Engineer: The target is the epsilon subunit of a bacterial F0F1 ATP synthase: MSDFFDLTIYSPEDIIFNNQAVELNATNSVGDFGILPGHTFFSSNIISCNLTFKSKEGTLKKYKVGPGLISVKSDKVIVVLETAENINI

The starting binder is a nanobody: EVQLVESGGGLVEAGGSLRLSCVASGLTSRIFLMAWFRQVPGQEREFVSHILWSTGSTYYADSVKGRFTISRDNAKNAMYLQMNELKPDDTAVYYCAARTGPGVYSTSPGFYDFWGQGTQVTVSS

The predicted pose of the binder on its target:
């Protein structure tokens, strides 16, 4: 069914990403975690870390982020970050 | 539900290698993720590596990257950890862990539903 999830990433200044993705990785206070498509429910804090995600086209994106929150409801993933800086490569 | 049994631990000289095995039984068709953790007495369990059961995708802690290799054999319901270039700091009890809920994975011990009893790895200098 779900080869992708819908990913929206907000910063105070902009919508950094709003499209489908196949994977997201970040860090919370107890360790690293990752999101895959799979109709699940998950909520967590995000600490300052390198956040990465891969679009449905396979493009890897990397950001140095400050604290935030992530909410996963079924195949919809919303990330809200206090700061985010693109650090491609 | 799911039972996990580790084997392959032992005493090895620094620079040597060991291969750990974890065999799963019970409701194994529900396994989404399997992992290795390790623990030194008096410390919290430390993430070592995990593998997504359906895809074979792997992830490693920085401290073991390049030296340890996680793998699986779906036909045997088994996971392996090949540990090369072992160091005294790798001395610990190694635990096999599994999670059955899809869609999210984590390096946190609290994210895993089932645990083995552990196997001791001791690396002498």
């Amino acid at each position: 069914m779900s080869d992708f999830f819908d990913l929206t990433i907000y910063s105070p200044e902009d919508i950094i990403f709003n499209n489908q993705a196949v994977e997201l990785n970040a860090t919370n206070s107890v360790g690293d975690f990752g999101i895959l498509p799979g109709h699940t429910f998950f909520s967590s804090n995000i600490i300052s870390c390198n956040l990465t995600f891969k679009s449905k086209e396979g493009t890897l994106k990397k950001y140095k982020v400050g604290p935030g929150l992530i909410s996963v409801k079924s195949d919809k993933v919303i990330v809200v970050l206090e700061t985010a800086e693109n650090i491609n490569i | 539900e799911v039972q996990l049994v580790e084997s392959g631990g032992g005493l090895v000289e620094a620079g040597g290698s060991l291969r750990l095995s974890c065999v799963a039984s019970g409701l194994t068709s529900r396994i989404f993720l399997m992992a290795w953790f390790r623990q030194v007495p008096g410390q919290e369990r430390e993430f070592v590596s995990h593998i997504l059961w359906s895809t074979g995708s792997t992830y490693y802690a920085d401290s073991v990257k390049g030296r340890f290799t996680i793998s699986r054999d779906n036909a045997k319901n088994a996971m392996y950890l090949q540990m090369n270039e072992l160091k005294p700091d790798d001395t610990a009890v190694y635990y096999c862990a599994a999670r059955t809920g899809p869609g999210v994975y984590s390096t946190s011990p609290g994210f895993y539903d089932f645990w083995g009893q552990g196997t001791q790895v001791t690396v002498s200098s």

Where do they meet?

Analyst: The site covers target strands from Glu23 to Phe42 and their adjoining loops. The binder's CDR3 loop supplies most contacts, through Pro102 to Thr107 and Phe111, while CDR2 adds Leu52 and Tyr59. Numbering is sequential along each chain and follows no antibody scheme. Every structure and binding effect here is computed rather than measured.

Engineer: The first trial is L52I, in CDR2. What is the predicted verdict: tighter, looser or the same binding?

Analyst: Tighter. Leucine and isoleucine both rest against the target's Leu36, so the contacts don't explain the gain. Branching closer to the backbone may fit this hydrophobic spot better. The Ile52 design becomes the baseline, the best so far, on which the next substitution is made.

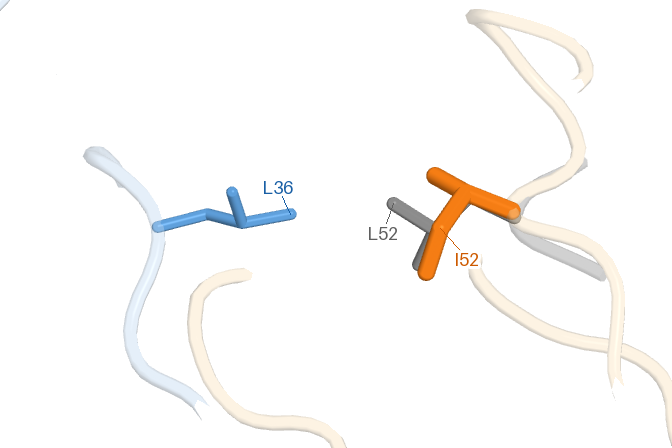
L52I beside target Leu36, with the old side chain gray, the new one orange and target residues blue. Dashes in these pictures mark polar contacts in a single prediction; the text follows the consensus of the predictions, so the two can differ.

Engineer: Does S106A, in CDR3, leave predicted binding intact?

Analyst: No, it impairs it severely. The binder's Ser106 hydrogen-bonds to the backbone of target Asp32 and touches target Phe33. With alanine, no reliable bound arrangement emerges. The missing hydroxyl may be what steadies the loop in this baseline, which keeps its serine.

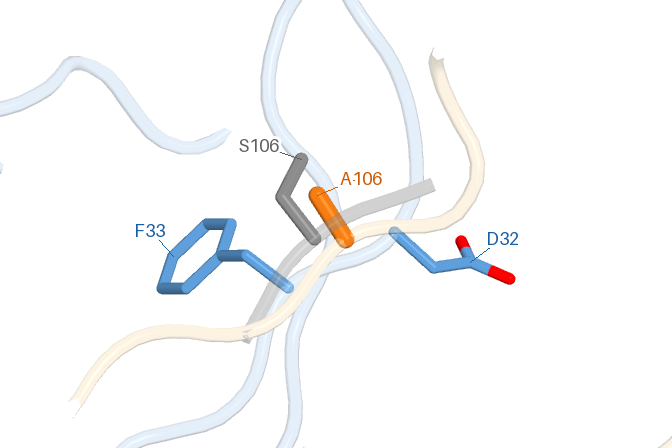
S106A with target Asp32 and Phe33.

Engineer: Is modelled binding worse or better with G103Y, also in CDR3?

Analyst: Far worse. The binder's Gly103 makes a backbone-to-backbone hydrogen bond with target Leu36, and the tyrosine variant cannot be placed with confidence. Having no side chain lets glycine approach closely, so an aromatic ring plausibly crowds that pairing.

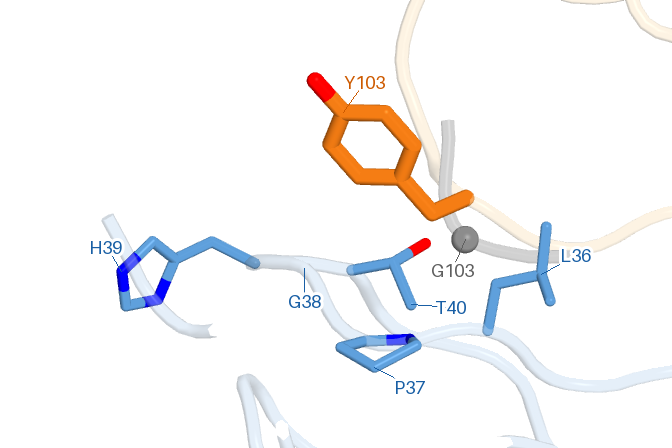
G103Y beside the target stretch from Leu36 to Thr40.

Engineer: Is the interaction likely to be reinforced by Y105F?

Analyst: No, it is predicted to be badly undermined. Tyr105, in the binder's CDR3, hydrogen-bonds to target Glu23 and Asn25, pairs its backbone with Gly34, and lies against Phe33, Gly34 and Leu36. Phenylalanine keeps the ring, yet its binding mode is uncertain. That suggests the hydroxyl and its polar partners matter.

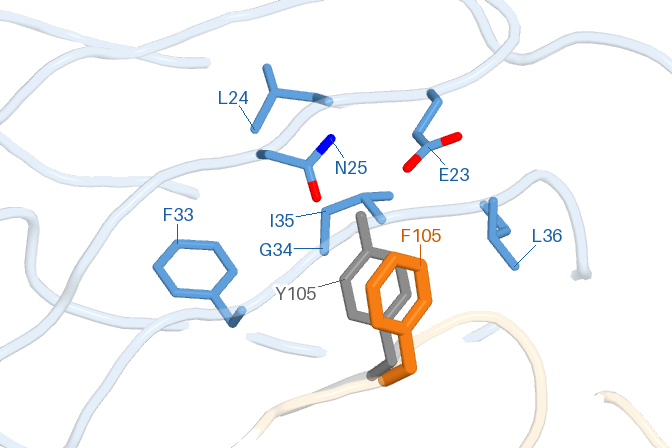
Y105F with target Glu23 to Asn25 and Phe33 to Leu36.

Engineer: Does G103I reduce the binder's predicted affinity?

Analyst: Yes, it seems to drop sharply. Where glycine bonds to the backbone of target Leu36, isoleucine yields no convincing complex. Its branched side chain adds bulk and restricts backbone angles, and either could disturb the bond.

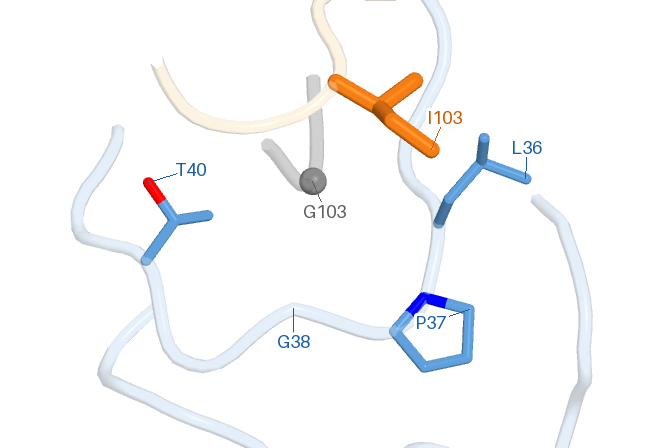
G103I laid onto the earlier design's pose, with target Leu36, Pro37, Gly38 and Thr40.

Engineer: What is the computed verdict on Y105L: tighter, looser or the same?

Analyst: Much looser. Leucine is hydrophobic, but it has neither the hydroxyl for target Glu23 and Asn25 nor a flat ring to lay over Gly34, and the binder's placement becomes unreliable. As with phenylalanine, a nonpolar side chain appears insufficient, so tyrosine stays.

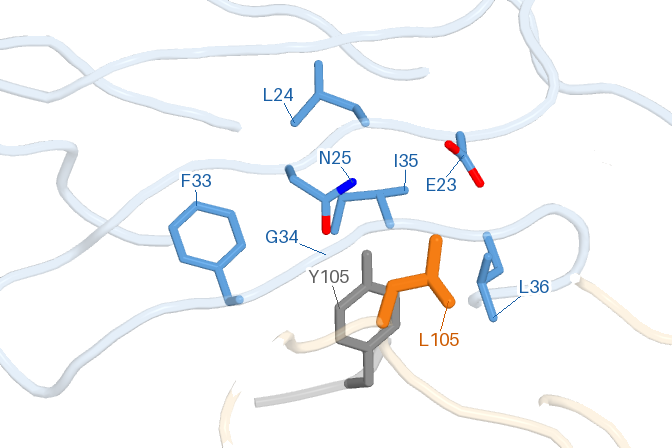
Y105L with target Glu23 to Asn25 and Phe33 to Leu36.

Engineer: Does T107R, further along CDR3, leave modelled binding intact?

Analyst: No, it impairs it greatly. The binder's Thr107 sits against target Asp32 and hydrogen-bonds to that residue's backbone through both its own backbone and its side chain. Arginine might seem a natural partner for aspartate, but it gives no dependable pose. A long, charged chain probably cannot reproduce threonine's short-range bond.

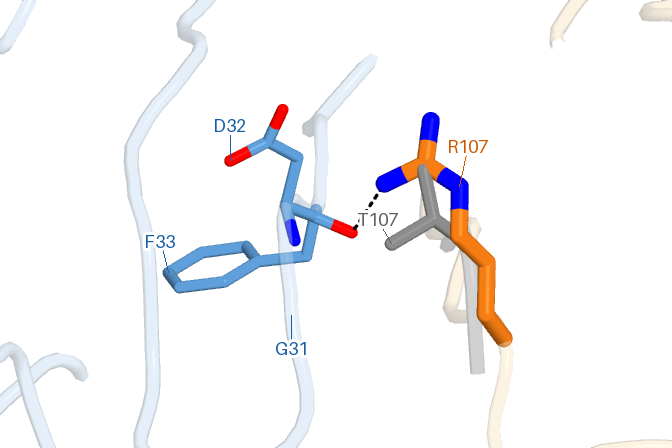
T107R with target Gly31, Asp32 and Phe33.

Engineer: Is binding expected to be worse or better with G103R?

Analyst: Much worse. The arrangement that pairs glycine with target Leu36 gives way to an uncertain one. Flexible arginine fares like aromatic tyrosine and branched isoleucine, which points to a lack of room or a backbone shape that favors glycine.

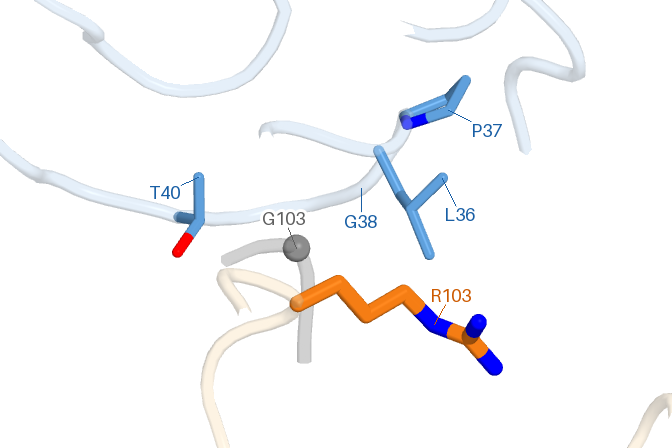
G103R with target Leu36, Pro37, Gly38 and Thr40.

Engineer: Is V104A likely to reinforce the interaction?

Analyst: No, the prediction has it heavily undermined. Val104 in CDR3 nestles against target Ile35 and Phe42, and with alanine the binder has no well-defined position. A lone methyl group is probably too small to cover that hydrophobic patch.

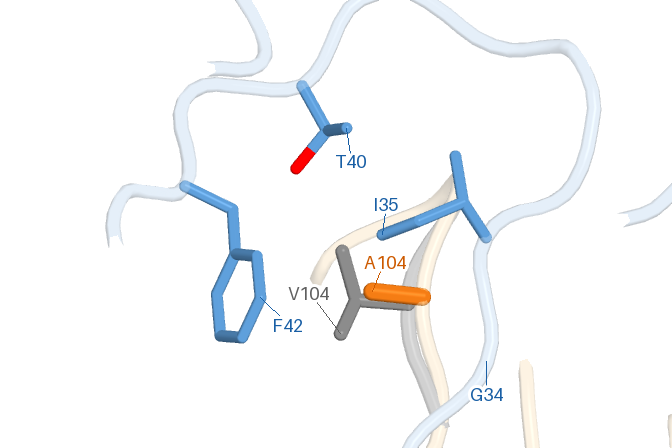
V104A with target Gly34, Ile35, Thr40 and Phe42.

Engineer: Does S106R lower the computed affinity?

Analyst: Yes, it appears to fall steeply. Serine fits beside target Phe33 while bonding to the Asp32 backbone, whereas the arginine variant has no trustworthy fit. Loss of the hydroxyl, added bulk or the new charge could each be responsible.

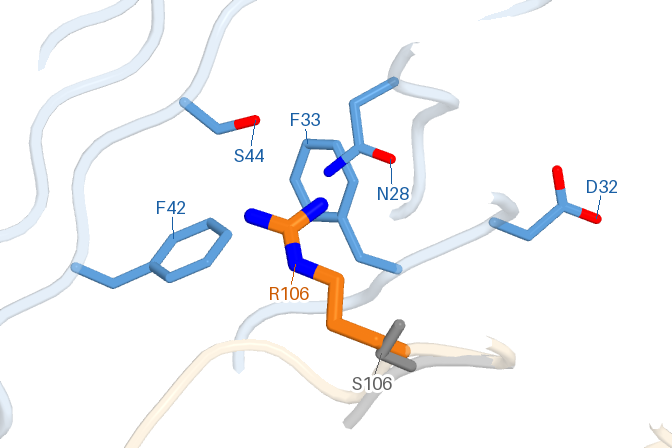
S106R laid onto the earlier design's pose, with target Asn28, Asp32, Phe33, Phe42 and Ser44.

Engineer: Give a verdict on T107N: is predicted binding tighter, looser or the same?

Analyst: Looser, though less drastically than with arginine. Asparagine preserves threonine's hydrogen bonds and packing with target Asp32. Elsewhere, however, binder Tyr59 loses its hydrogen bond to Asp32, and binder Tyr105 loses contact with target Phe33. The slightly larger side chain may shift its neighbors, and the baseline keeps threonine.

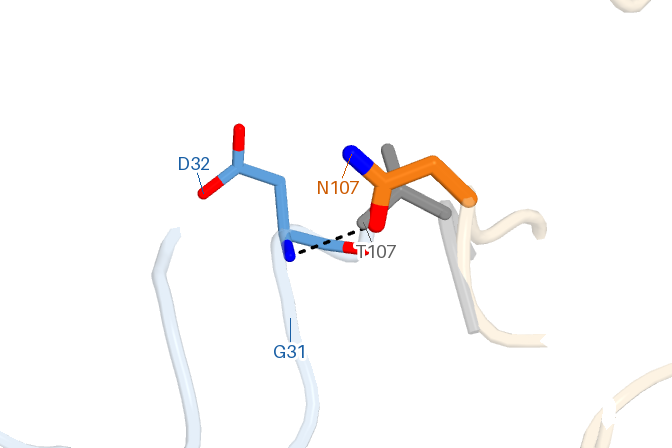
T107N with target Gly31 and Asp32.

Engineer: Is S106Y expected to leave binding intact?

Analyst: No, it is predicted to impair it badly. Serine's close fit with target Asp32 and Phe33 has no credible counterpart in the variant. Tyrosine also has a hydroxyl, but carries it at the end of a large ring, probably too far out for the same bond. The baseline still carries only L52I.

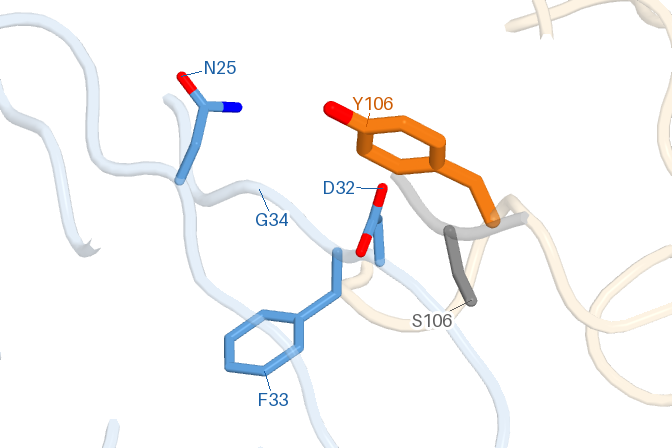
S106Y laid onto the earlier design's pose, with target Asn25, Asp32, Phe33 and Gly34.

Engineer: Is predicted binding worse or better with S108W, in CDR3?

Analyst: Far better. Serine and tryptophan both touch target Val30, so the partner is unchanged. The broad indole ring presumably buries more of that nonpolar loop residue than a small polar side chain can. Trp108 joins Ile52 in the baseline.

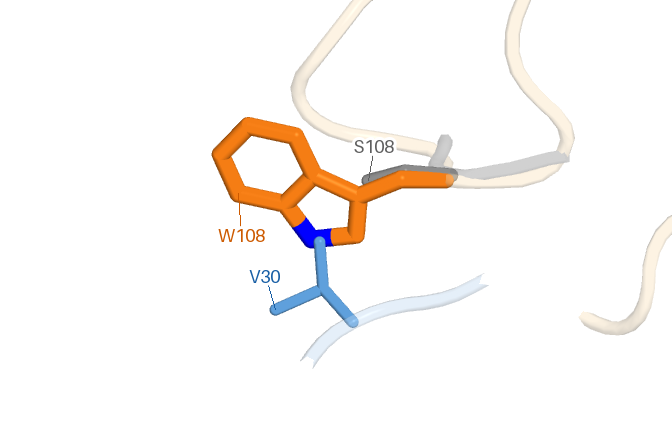
S108W with target Val30.

Engineer: On this baseline, is the interaction likely to be reinforced by S106A?

Analyst: Yes, it is predicted to be reinforced. Here the binder's Ser106 only bonds to the backbone of target Asp32. Alanine gives up that bond and settles against target Phe33, while binder Trp108 gains contacts with target Asn28, Gly31 and Phe33.

The same substitution is strongly unfavorable alongside Ser108, and the two backgrounds differ only at that position. One reading is that tryptophan anchors the loop well enough to make the hydroxyl dispensable, and alanine then lets the ring sit closer. Ala106 is carried forward.

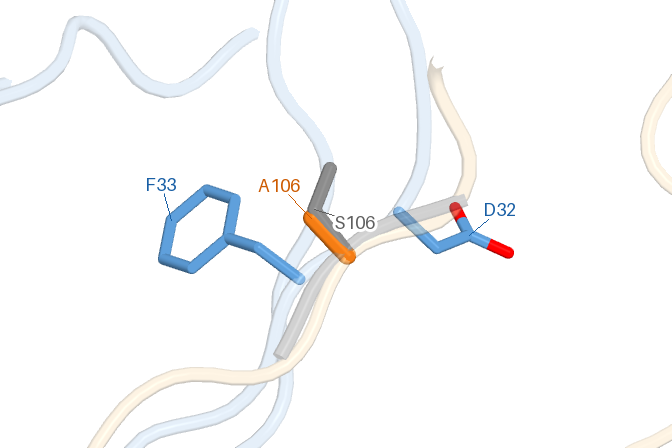
S106A with target Asp32 and Phe33.

Engineer: Does W108L reduce the modelled affinity?

Analyst: Yes, it seems to decrease greatly. In the baseline, the binder's Trp108 spans target Asn28, Val30, Gly31, Phe33 and Phe42. With leucine, the docking is in doubt. Being hydrophobic is apparently not enough without the ring's reach and flat face.

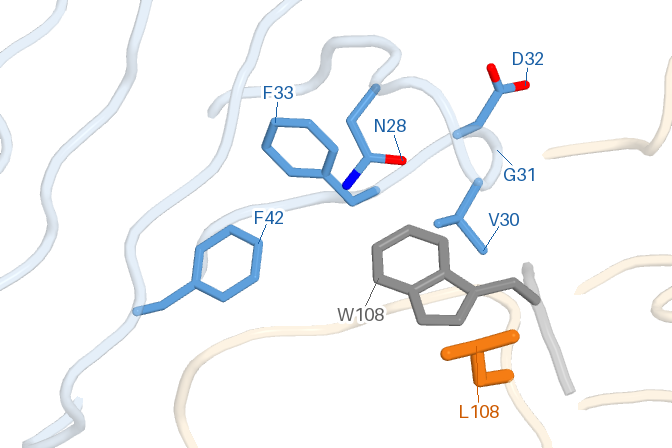
W108L with target Asn28, Val30 to Phe33, and Phe42.

Engineer: And the predicted verdict on W108K: tighter, looser or the same?

Analyst: Far looser. Tryptophan's broad contact around target Val30 and Phe33 is replaced by no clear binding mode. Lysine is long but narrow, and its charge probably suits this largely nonpolar patch poorly. Tryptophan stays.

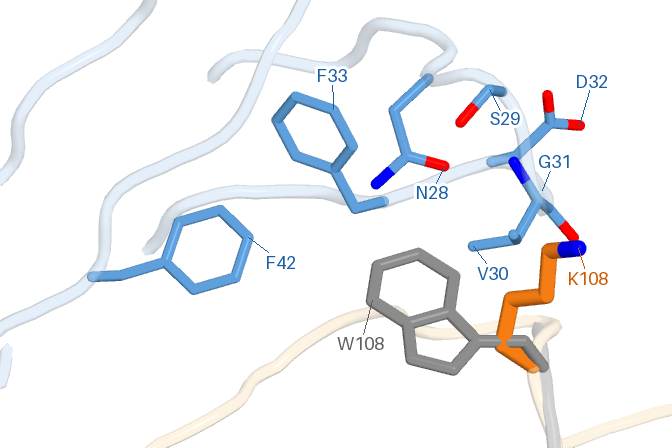
W108K laid onto the earlier design's pose, with target Asn28 to Phe33 and Phe42.

Engineer: Does F32L, in the binder's CDR1, leave computed binding intact?

Analyst: No, it impairs it severely. In the baseline, binder Phe32 leans on target Leu36, whereas leucine makes no consistent contact with the target. Binder Trp108 also loses target Phe42. The binder's Ile52 and Pro102 pick up contacts with target Leu36 and Gly38 respectively, but these evidently do not compensate. Leucine may simply be too short, and phenylalanine is retained.

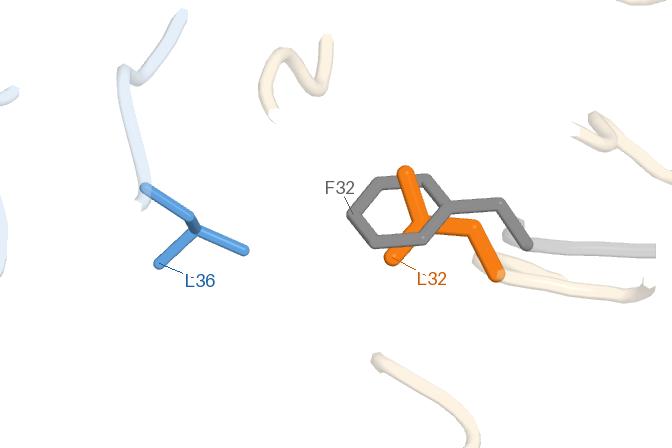
F32L with target Leu36.

Engineer: Is binding predicted to be worse or better with V104I?

Analyst: Neither; it is about unchanged. Valine touches target Ile35 and Phe42, while isoleucine touches Thr40 and Phe42. Binder Tyr59 switches its hydrogen bond from target Asp32 to Glu23, and binder Trp108 loses target Phe42. The extra carbon seems to rearrange contacts without net benefit, so the baseline keeps valine.

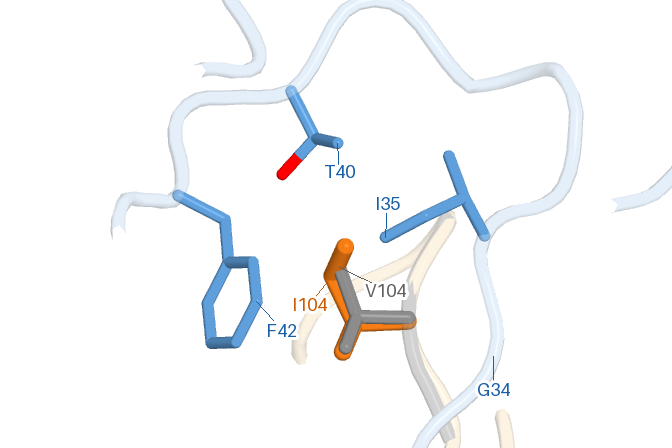
V104I with target Gly34, Ile35, Thr40 and Phe42.

Engineer: Which design comes out best overall?

Analyst: The one carrying L52I, S106A and S108W: EVQLVESGGGLVEAGGSLRLSCVASGLTSRIFLMAWFRQVPGQEREFVSHIIWSTGSTYYADSVKGRFTISRDNAKNAMYLQMNELKPDDTAVYYCAARTGPGVYATWPGFYDFWGQGTQVTVSS

It is predicted to bind far better than the starting nanobody, and its interface is modelled with confidence.

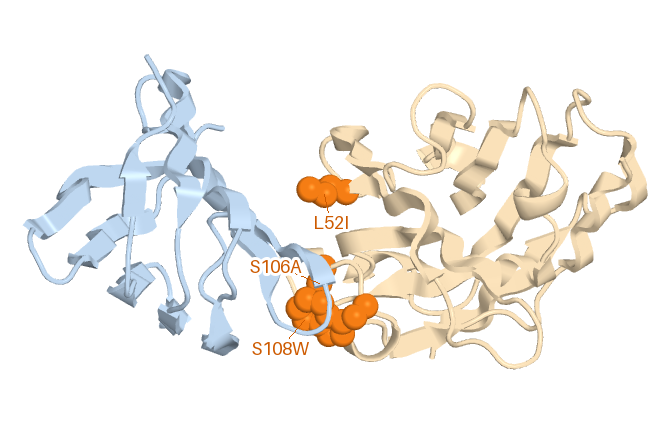
The whole final complex, with the target pale blue, the binder pale orange and the side chains that differ from the start as orange spheres.

Engineer: What does this target want from a binder?

Analyst: The predictions favor a CDR3 whose backbone runs closely along the target. Binder Gly103, Tyr105 and Thr107 pair with the backbones of target Leu36, Gly34 and Asp32 respectively, and the backbone of binder Pro102 bonds to target Thr40.

Along that stretch of the binder, they favor glycine at 103, valine or isoleucine at 104 against target Phe42, tyrosine at 105 with its hydroxyl toward target Glu23, and compact threonine at 107. Position 108 does best with tryptophan spread over the target's Val30 and Phe33. Position 106 should stay small, with serine preferred alongside Ser108 and alanine alongside Trp108, so a rejected substitution can deserve another trial once a neighbor changes. Outside CDR3, the preferred binder has isoleucine at 52 and phenylalanine at 32, both near target Leu36.

The predictions argue against bulk at binder positions 103 and 106, arginine or asparagine at 107, removal of the hydroxyl at 105, and smaller side chains in place of Phe32, Val104 or Trp108.